# Fitting a minibinder to a mixed apolar and charged surface on thioredoxin

A site that combines apolar side chains, charged groups and open backbone poses a problem of chemical balance. Burying apolar surface is generally favorable, but any polar group that loses its water in the process needs a new partner. The target here, a thioredoxin from Actinomycetota, presented such a site to a 68-residue minibinder.

Target sequence: MGLRSIDSPRRRPAPTTAHLTDSAGVTHVLTLEPRTLIVAVKSNCDGCRPFVEDLSIEFSDWRLIVVTRDPKPPEAGHRTVWFAPELMDDLEVVSAPFFVALDGSPLNVVTEGVVFAPEQVAREISEF

Starting binder sequence: LKISKDDKIEIIHYKDGNIYFKVNGEKYKLELLERPRPVSDDFLTQEEILKEILNNFPEKIKLTKIKN

Co-folded model of the target and the binder:
Amino acid sequence: MGLRSIDSPRRRPAPTTAHLTDSAGVTHVLTLEPRTLIVAVKSNCDGCRPFVEDLSIEFSDWRLIVVTRDPKPPEAGHRTVWFAPELMDDLEVVSAPFFVALDGSPLNVVTEGVVFAPEQVAREISEF
Amino acid sequence: LKISKDDKIEIIHYKDGNIYFKVNGEKYKLELLERPRPVSDDFLTQEEILKEILNNFPEKIKLTKIKN
């Protein structure tokens, strides 16, 4: 019926670059840096709305990058949502909203998980 | 707690490591004992994951019913 198991976060090597495509279809190649927070979102997703619609959401010294597999996310007055299906595949993201915290040298996934609230994400990454 | 696929879960808020939600008029406080990383063939929503946790992974949570 969909969910086969629930595992703990897996520390693992992270990709060092990402191809991020904007709403105009322009692809940018970004070098992923330490202290990067990736949040995956999708359309018709109530739990995703704070990350898209609330521009005041910040995570201290973590750089927030919001990504999606959906080709045309809403953008008027909202945060930039990058089309990044390859990055999501590389990070093994299979749900939304979902967060992946990247840090270290060499860069790795230090924690990850299902997002239930922005405050929960802040709490979970505060240990790093 | 067993939740049917037709039941609606409303997440109320998150506070002090606990998820507060409502289903069928009843309020609950949920603590995840482990941070979930879903393993699934399908792309799941937040609600679908919460239902699966409540129904199939009770050993991964601490659940308290909130009285009015």

Nothing was measured in a laboratory, and every structure and outcome was computed.

In the starting model, the binder's fourth strand and the loop after it lay between the target's N-terminal segment and a patch formed by target V94, F98 and V114. Binder I19, L32 and Q46 gathered around target F116. Each mutant was built from, and compared with, the best design so far, called the parent.

1. For the R37E and F43A mutant, predicted affinity fell relative to the parent. Binder R37, on the fourth strand, had formed a salt bridge with target E112, while binder F43, in the following loop, had rested against target K42, V94 and their neighbors. Placing an acid near E112 or removing the ring could each have been costly, but the mutant could not be placed reliably on the target, and the effects were not separated.

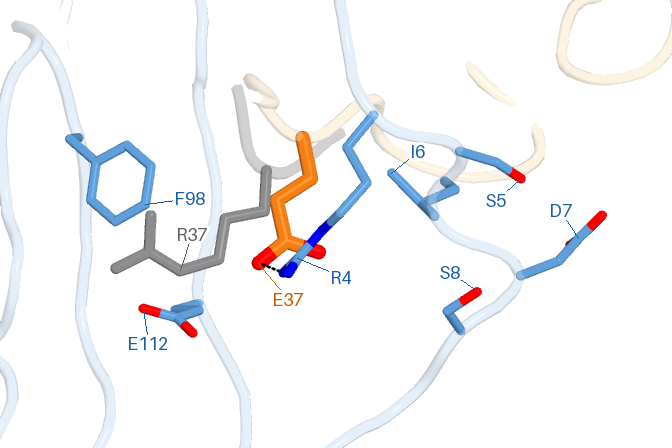
Binder mutation R37E is shown near target R4, I6, D7, F98 and E112, with the old side chain gray, the new one orange and target residues blue. Throughout, dashed lines are the polar contacts of just the one model drawn; a bond that most other predictions lack is treated as absent in the text.

2. Predicted affinity for the I49M and L50V mutant went down. In the binder's first helix, I49 had packed against target V114, and L50 had only grazed target F116. Both replacements were apolar, so a change of shape may have been responsible, although no dependable binding geometry emerged to support this.

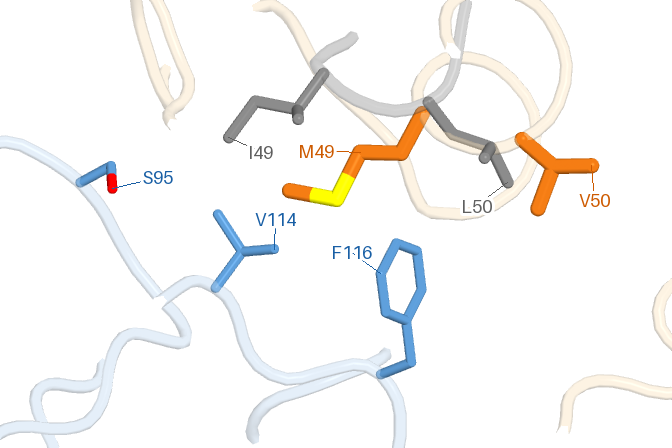
Binder mutations I49M and L50V are shown with target S95, V114 and F116.

3. The E10K and R35K mutant was predicted to engage the target far more strongly than the parent did. Binder position 10, on the first strand, made no persistent contact in either form. On the fourth strand, K35 kept the arginine's salt bridge to target E124 and added hydrogen bonds to target T111 and the backbone of target E112. Binder I11 also reached target F116. The new bonds offered a plausible explanation, though neither mutation was tested alone. This mutant became the parent.

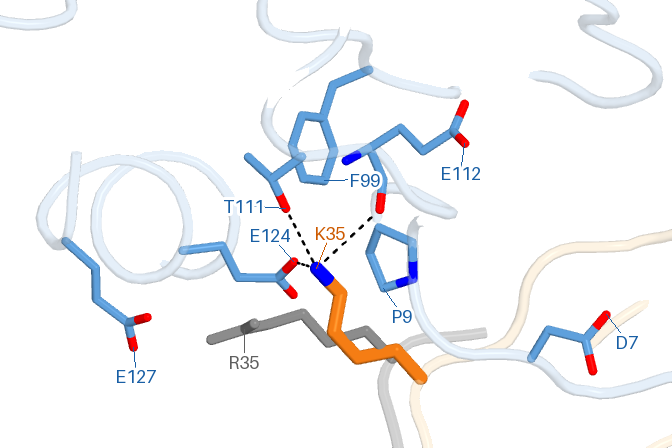
Binder mutation R35K is shown with target P9, T111, E112 and E124.

4. Y14D weakened predicted binding. The tyrosine, on the binder's first strand, had lain against target A117, E119, Q120 and R123, whereas aspartate found no lasting partner. Binder Q46 also lost its hydrogen bond to the backbone of target V115. A short acid was probably unable to cover the surface that the ring had spanned.

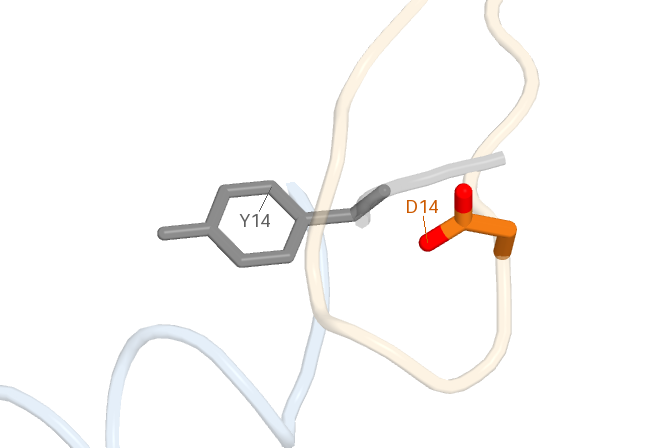
Binder mutation Y14D is shown with the old binder laid onto the new pose and no target residue close enough to draw.

5. For the L32K mutant, computed affinity fell sharply. L32, on the binder's third strand, had packed against target F116, and with lysine there the complex could not be modelled with confidence. A charged amine is expensive to strip of water, which probably made it a poor neighbor for the phenyl ring.

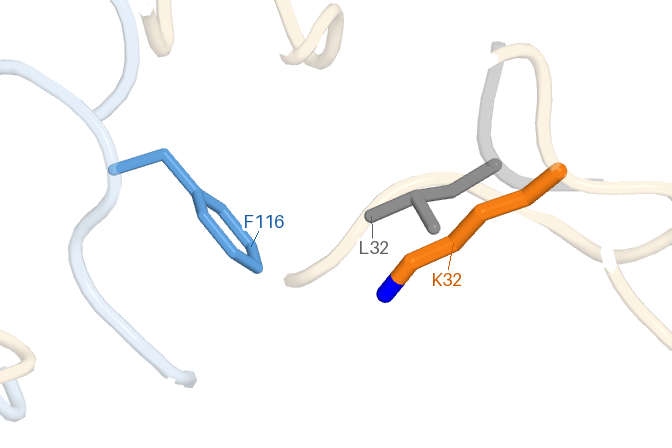
Binder mutation L32K is shown beside target F116, with the mutant laid onto the earlier design's pose.

6. Predicted affinity for the P38W and F57V mutant went down steeply. Binder P38, on the fourth strand, had sat against target F98 and V114, and the binder loop residue F57 against target L3 and I6. Tryptophan may have crowded the first site while valine underfilled the second, but there was no trustworthy model of the complex in which to check either idea.

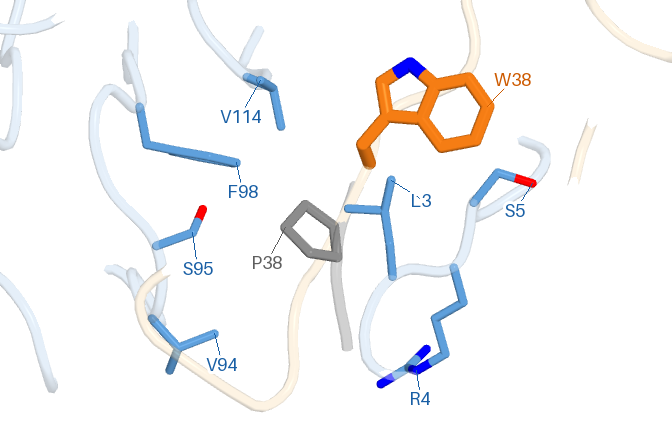
Binder mutation P38W is shown with target L3, V94, F98 and V114.

7. The P36F mutant was predicted to hold the target more strongly than the parent did. The proline, on the fourth strand, had contacted target V114 and F116. Phenylalanine instead packed against target L3 and S5 and formed a backbone hydrogen bond with target V114. Binder K35 lost its bond to target T111 but paired with the backbone of target I6, and binder E34 bonded to target S5. Proline lacks an amide hydrogen and restricts the chain, so replacing it here probably allowed better strand pairing. P36F was carried forward.

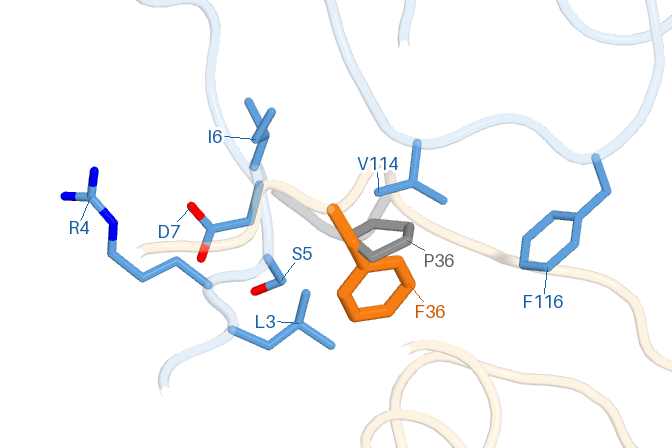
Binder mutation P36F is shown with target L3, S5, I6, V114 and F116.

8. Together, L32F, P38F and S40M made the binder much less adherent in the prediction. Binder F32 lost the leucine's contact with target F116. Binder F38 left target V94 and F98 to lie against target L3 and S5, and M40, in the adjoining loop, reached target L3, S95 and V114. The binder shifted, breaking the backbone pairing of its K35 with target I6. The added bulk seemed incompatible with the earlier fit, though no single mutation could be blamed.

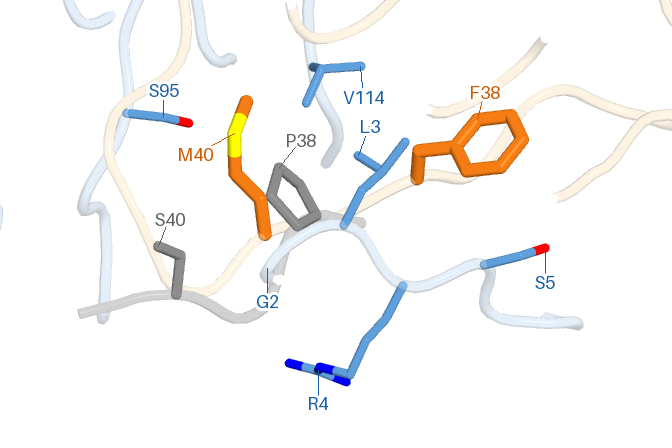
Binder mutations P38F and S40M are shown with target L3, S5, S95 and V114, with the old binder laid onto the new pose.

9. For the P38D and Q46G mutant, predicted affinity fell. Binder P38 had touched target L3, V94, F98 and V114, of which aspartate kept only V94. In the first helix, G46 gave up the glutamine's packing against target F116 and gained a backbone hydrogen bond with target A96. Lost packing or glycine's tendency to loosen helices may have contributed, but the result did not distinguish between the mutations.

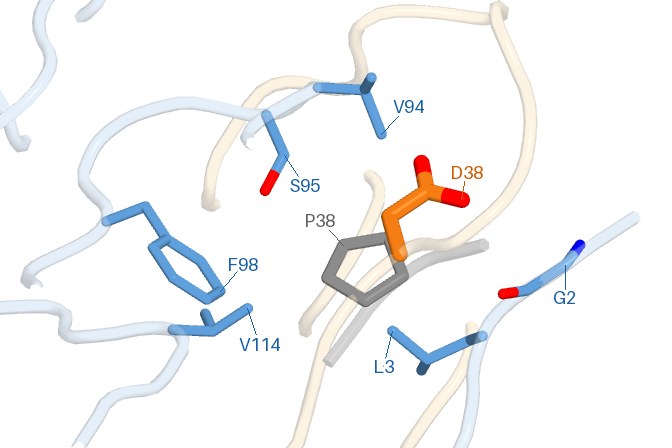
Binder mutation P38D is shown with target L3, V94, S95, F98 and V114.

10. Predicted affinity for the D16E mutant stayed about the same. This binder loop residue brushed target R123 as aspartate and target E119 as glutamate. A conservative change at the rim apparently mattered little, and the parent was retained.

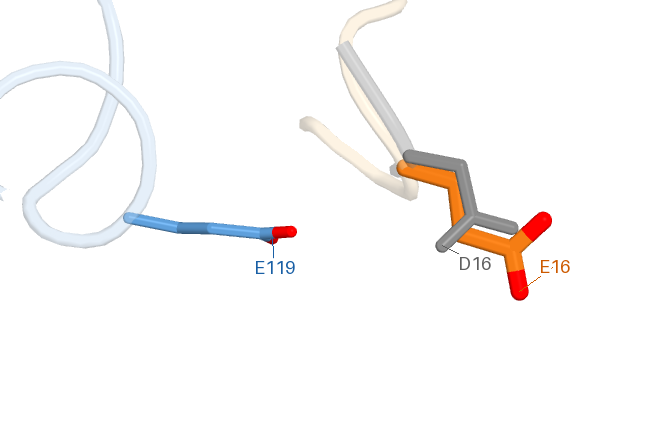
Binder mutation D16E is shown with target E119.

11. The R37W and F43A mutant was computed to engage the target far less strongly than the parent did. Binder W37 preserved backbone pairing with target R4 and packing against target I6 and F98, but lost the salt bridge to target E112 and the bonds to the backbone of target L91 and E92. Binder A43 only skimmed target K42, where phenylalanine had covered a broad patch. Binder F36 also lost its backbone bond to target V114. F43A had now appeared in two weakened mutants, though never alone.

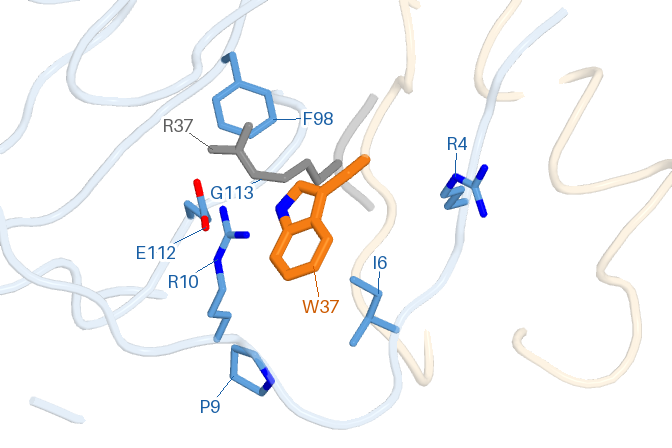
Binder mutation R37W is shown with target R4, I6, F98 and E112.

12. E34A with R37M left predicted binding essentially unchanged. Alanine removed the binder loop's hydrogen bond to target S5, but also an acid lying near target D7. Binder M37 gave up the salt bridge to target E112, but no longer set a positive charge near target R12, and it kept the backbone bond to target R4 and the packing against target I6 and F98. Lost attractions and relieved repulsions may have cancelled. Neither mutation was kept.

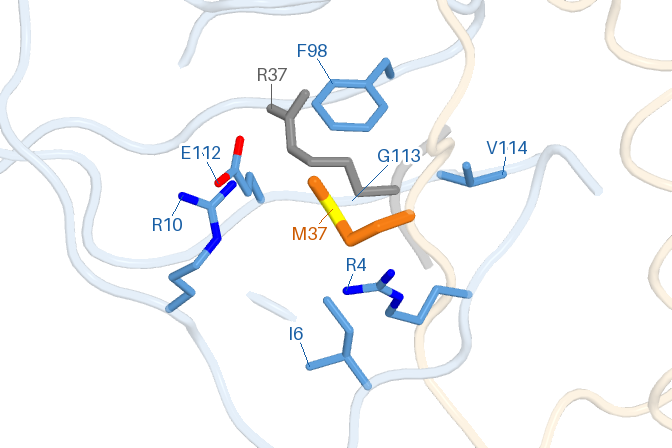
Binder mutation R37M is shown with target R4, I6, F98 and E112.

13. For the Q46S mutant, modelled affinity fell. Like glutamine, the serine in the binder's helix touched target F116, and it added a hydrogen bond to the backbone of target A96. The contacts therefore did not explain the loss, although the result echoed that of the mutant carrying Q46G.

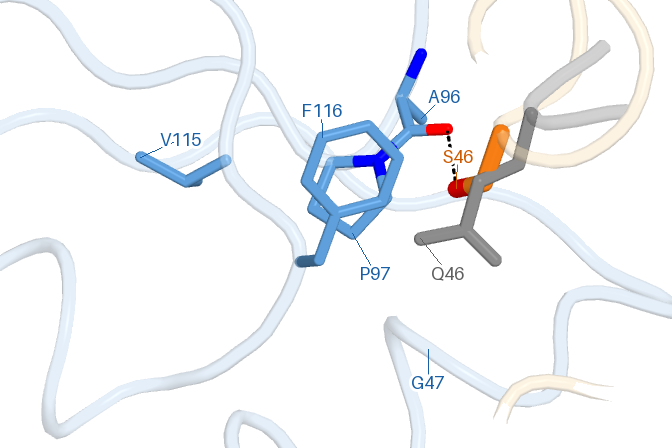
Binder mutation Q46S is shown with target A96, V115 and F116.

14. Predicted affinity for the L32Y mutant went down. Tyrosine still packed against target F116 and also reached target Q120, so the contacts alone gave no clear cause. Taken with the lysine and phenylalanine mutants, the result suggested that this binder position suited a compact aliphatic side chain.

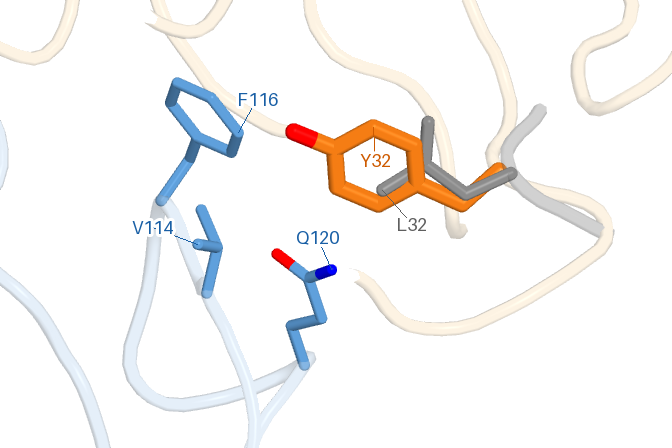
Binder mutation L32Y is shown with target V114, F116 and Q120.

15. The P38D, F43E and L44M mutant was predicted to engage the target more strongly than the parent did. Binder D38 lay against target V94 and S95, leaving the proline's other partners. Binder E43 kept the phenylalanine's contacts with target K42, V94 and S95 and added a salt bridge to that lysine. Binder M44 lost a backbone bond to target V94 but packed against target G2 and L3, while binder S40 gained a backbone bond to target G2. Charge pairing and a resettled loop may both have helped. All three mutations passed into the parent.

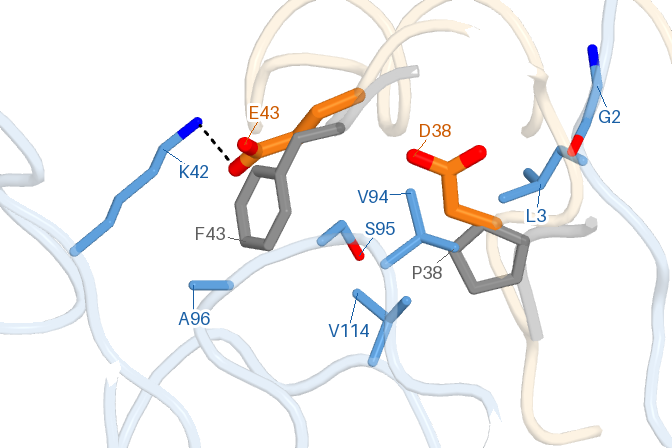
Binder mutations F43E and P38D are shown with target K42, V94, S95 and A96.

16. The reversion D38P weakened predicted binding. Proline regained contact with target L3 and F98, but binder S40 lost its backbone bond to target G2, and binder E43 no longer packed against target K42. This isolated a benefit of aspartate in this background, perhaps through the conformation it allowed the following loop. The earlier loss with P38D may thus have reflected Q46G or the different loop sequence. D38 was retained.

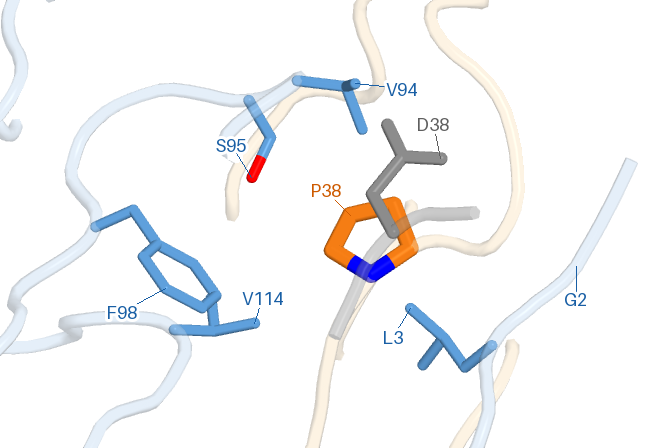
Binder mutation D38P is shown with target G2, L3, V94, S95 and F98.

The best design was mutant 15, which carried E10K, R35K, P36F, P38D, F43E and L44M. It was predicted to bind far better than the starting design, and its interface was modelled with confidence.

Final binder sequence: LKISKDDKIKIIHYKDGNIYFKVNGEKYKLELLEKFRDVSDDEMTQEEILKEILNNFPEKIKLTKIKN

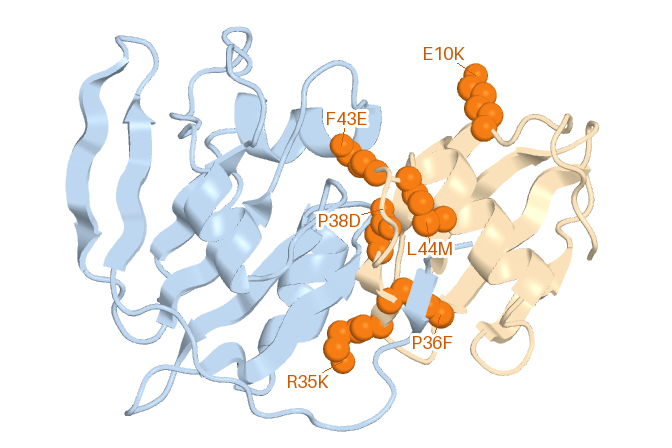
The whole final complex is shown with the target pale blue, the binder pale orange and the side chains that differ from the start as orange spheres.

For this target, the predictions favored a binder whose backbone paired with target G2, R4, I6 and V114 through binder positions 35 to 40. Within that stretch they preferred phenylalanine at 36, lysine at 35 (introduced alongside K10), and aspartate at 38 when accompanied by E43, facing target K42, and M44. Position 37 accepted a long, flexible side chain against target I6 and F98, either arginine or, together with E34A, methionine. The predictions also favored enclosing target F116 with binder I11, I19, L32 and Q46, laying binder Y14 against target A117, E119 and Q120, and covering target L3 with apolar residues such as binder I49, I53 and F57.

They disfavored lysine or tyrosine at binder position 32, aspartate at 14 and a shortened side chain at 46. On the less direct evidence of combined mutations, they also argued against phenylalanine at 32, glutamate or tryptophan at 37, large rings at 38, alanine at 43 and reshaping the helix residues at 49 and 50.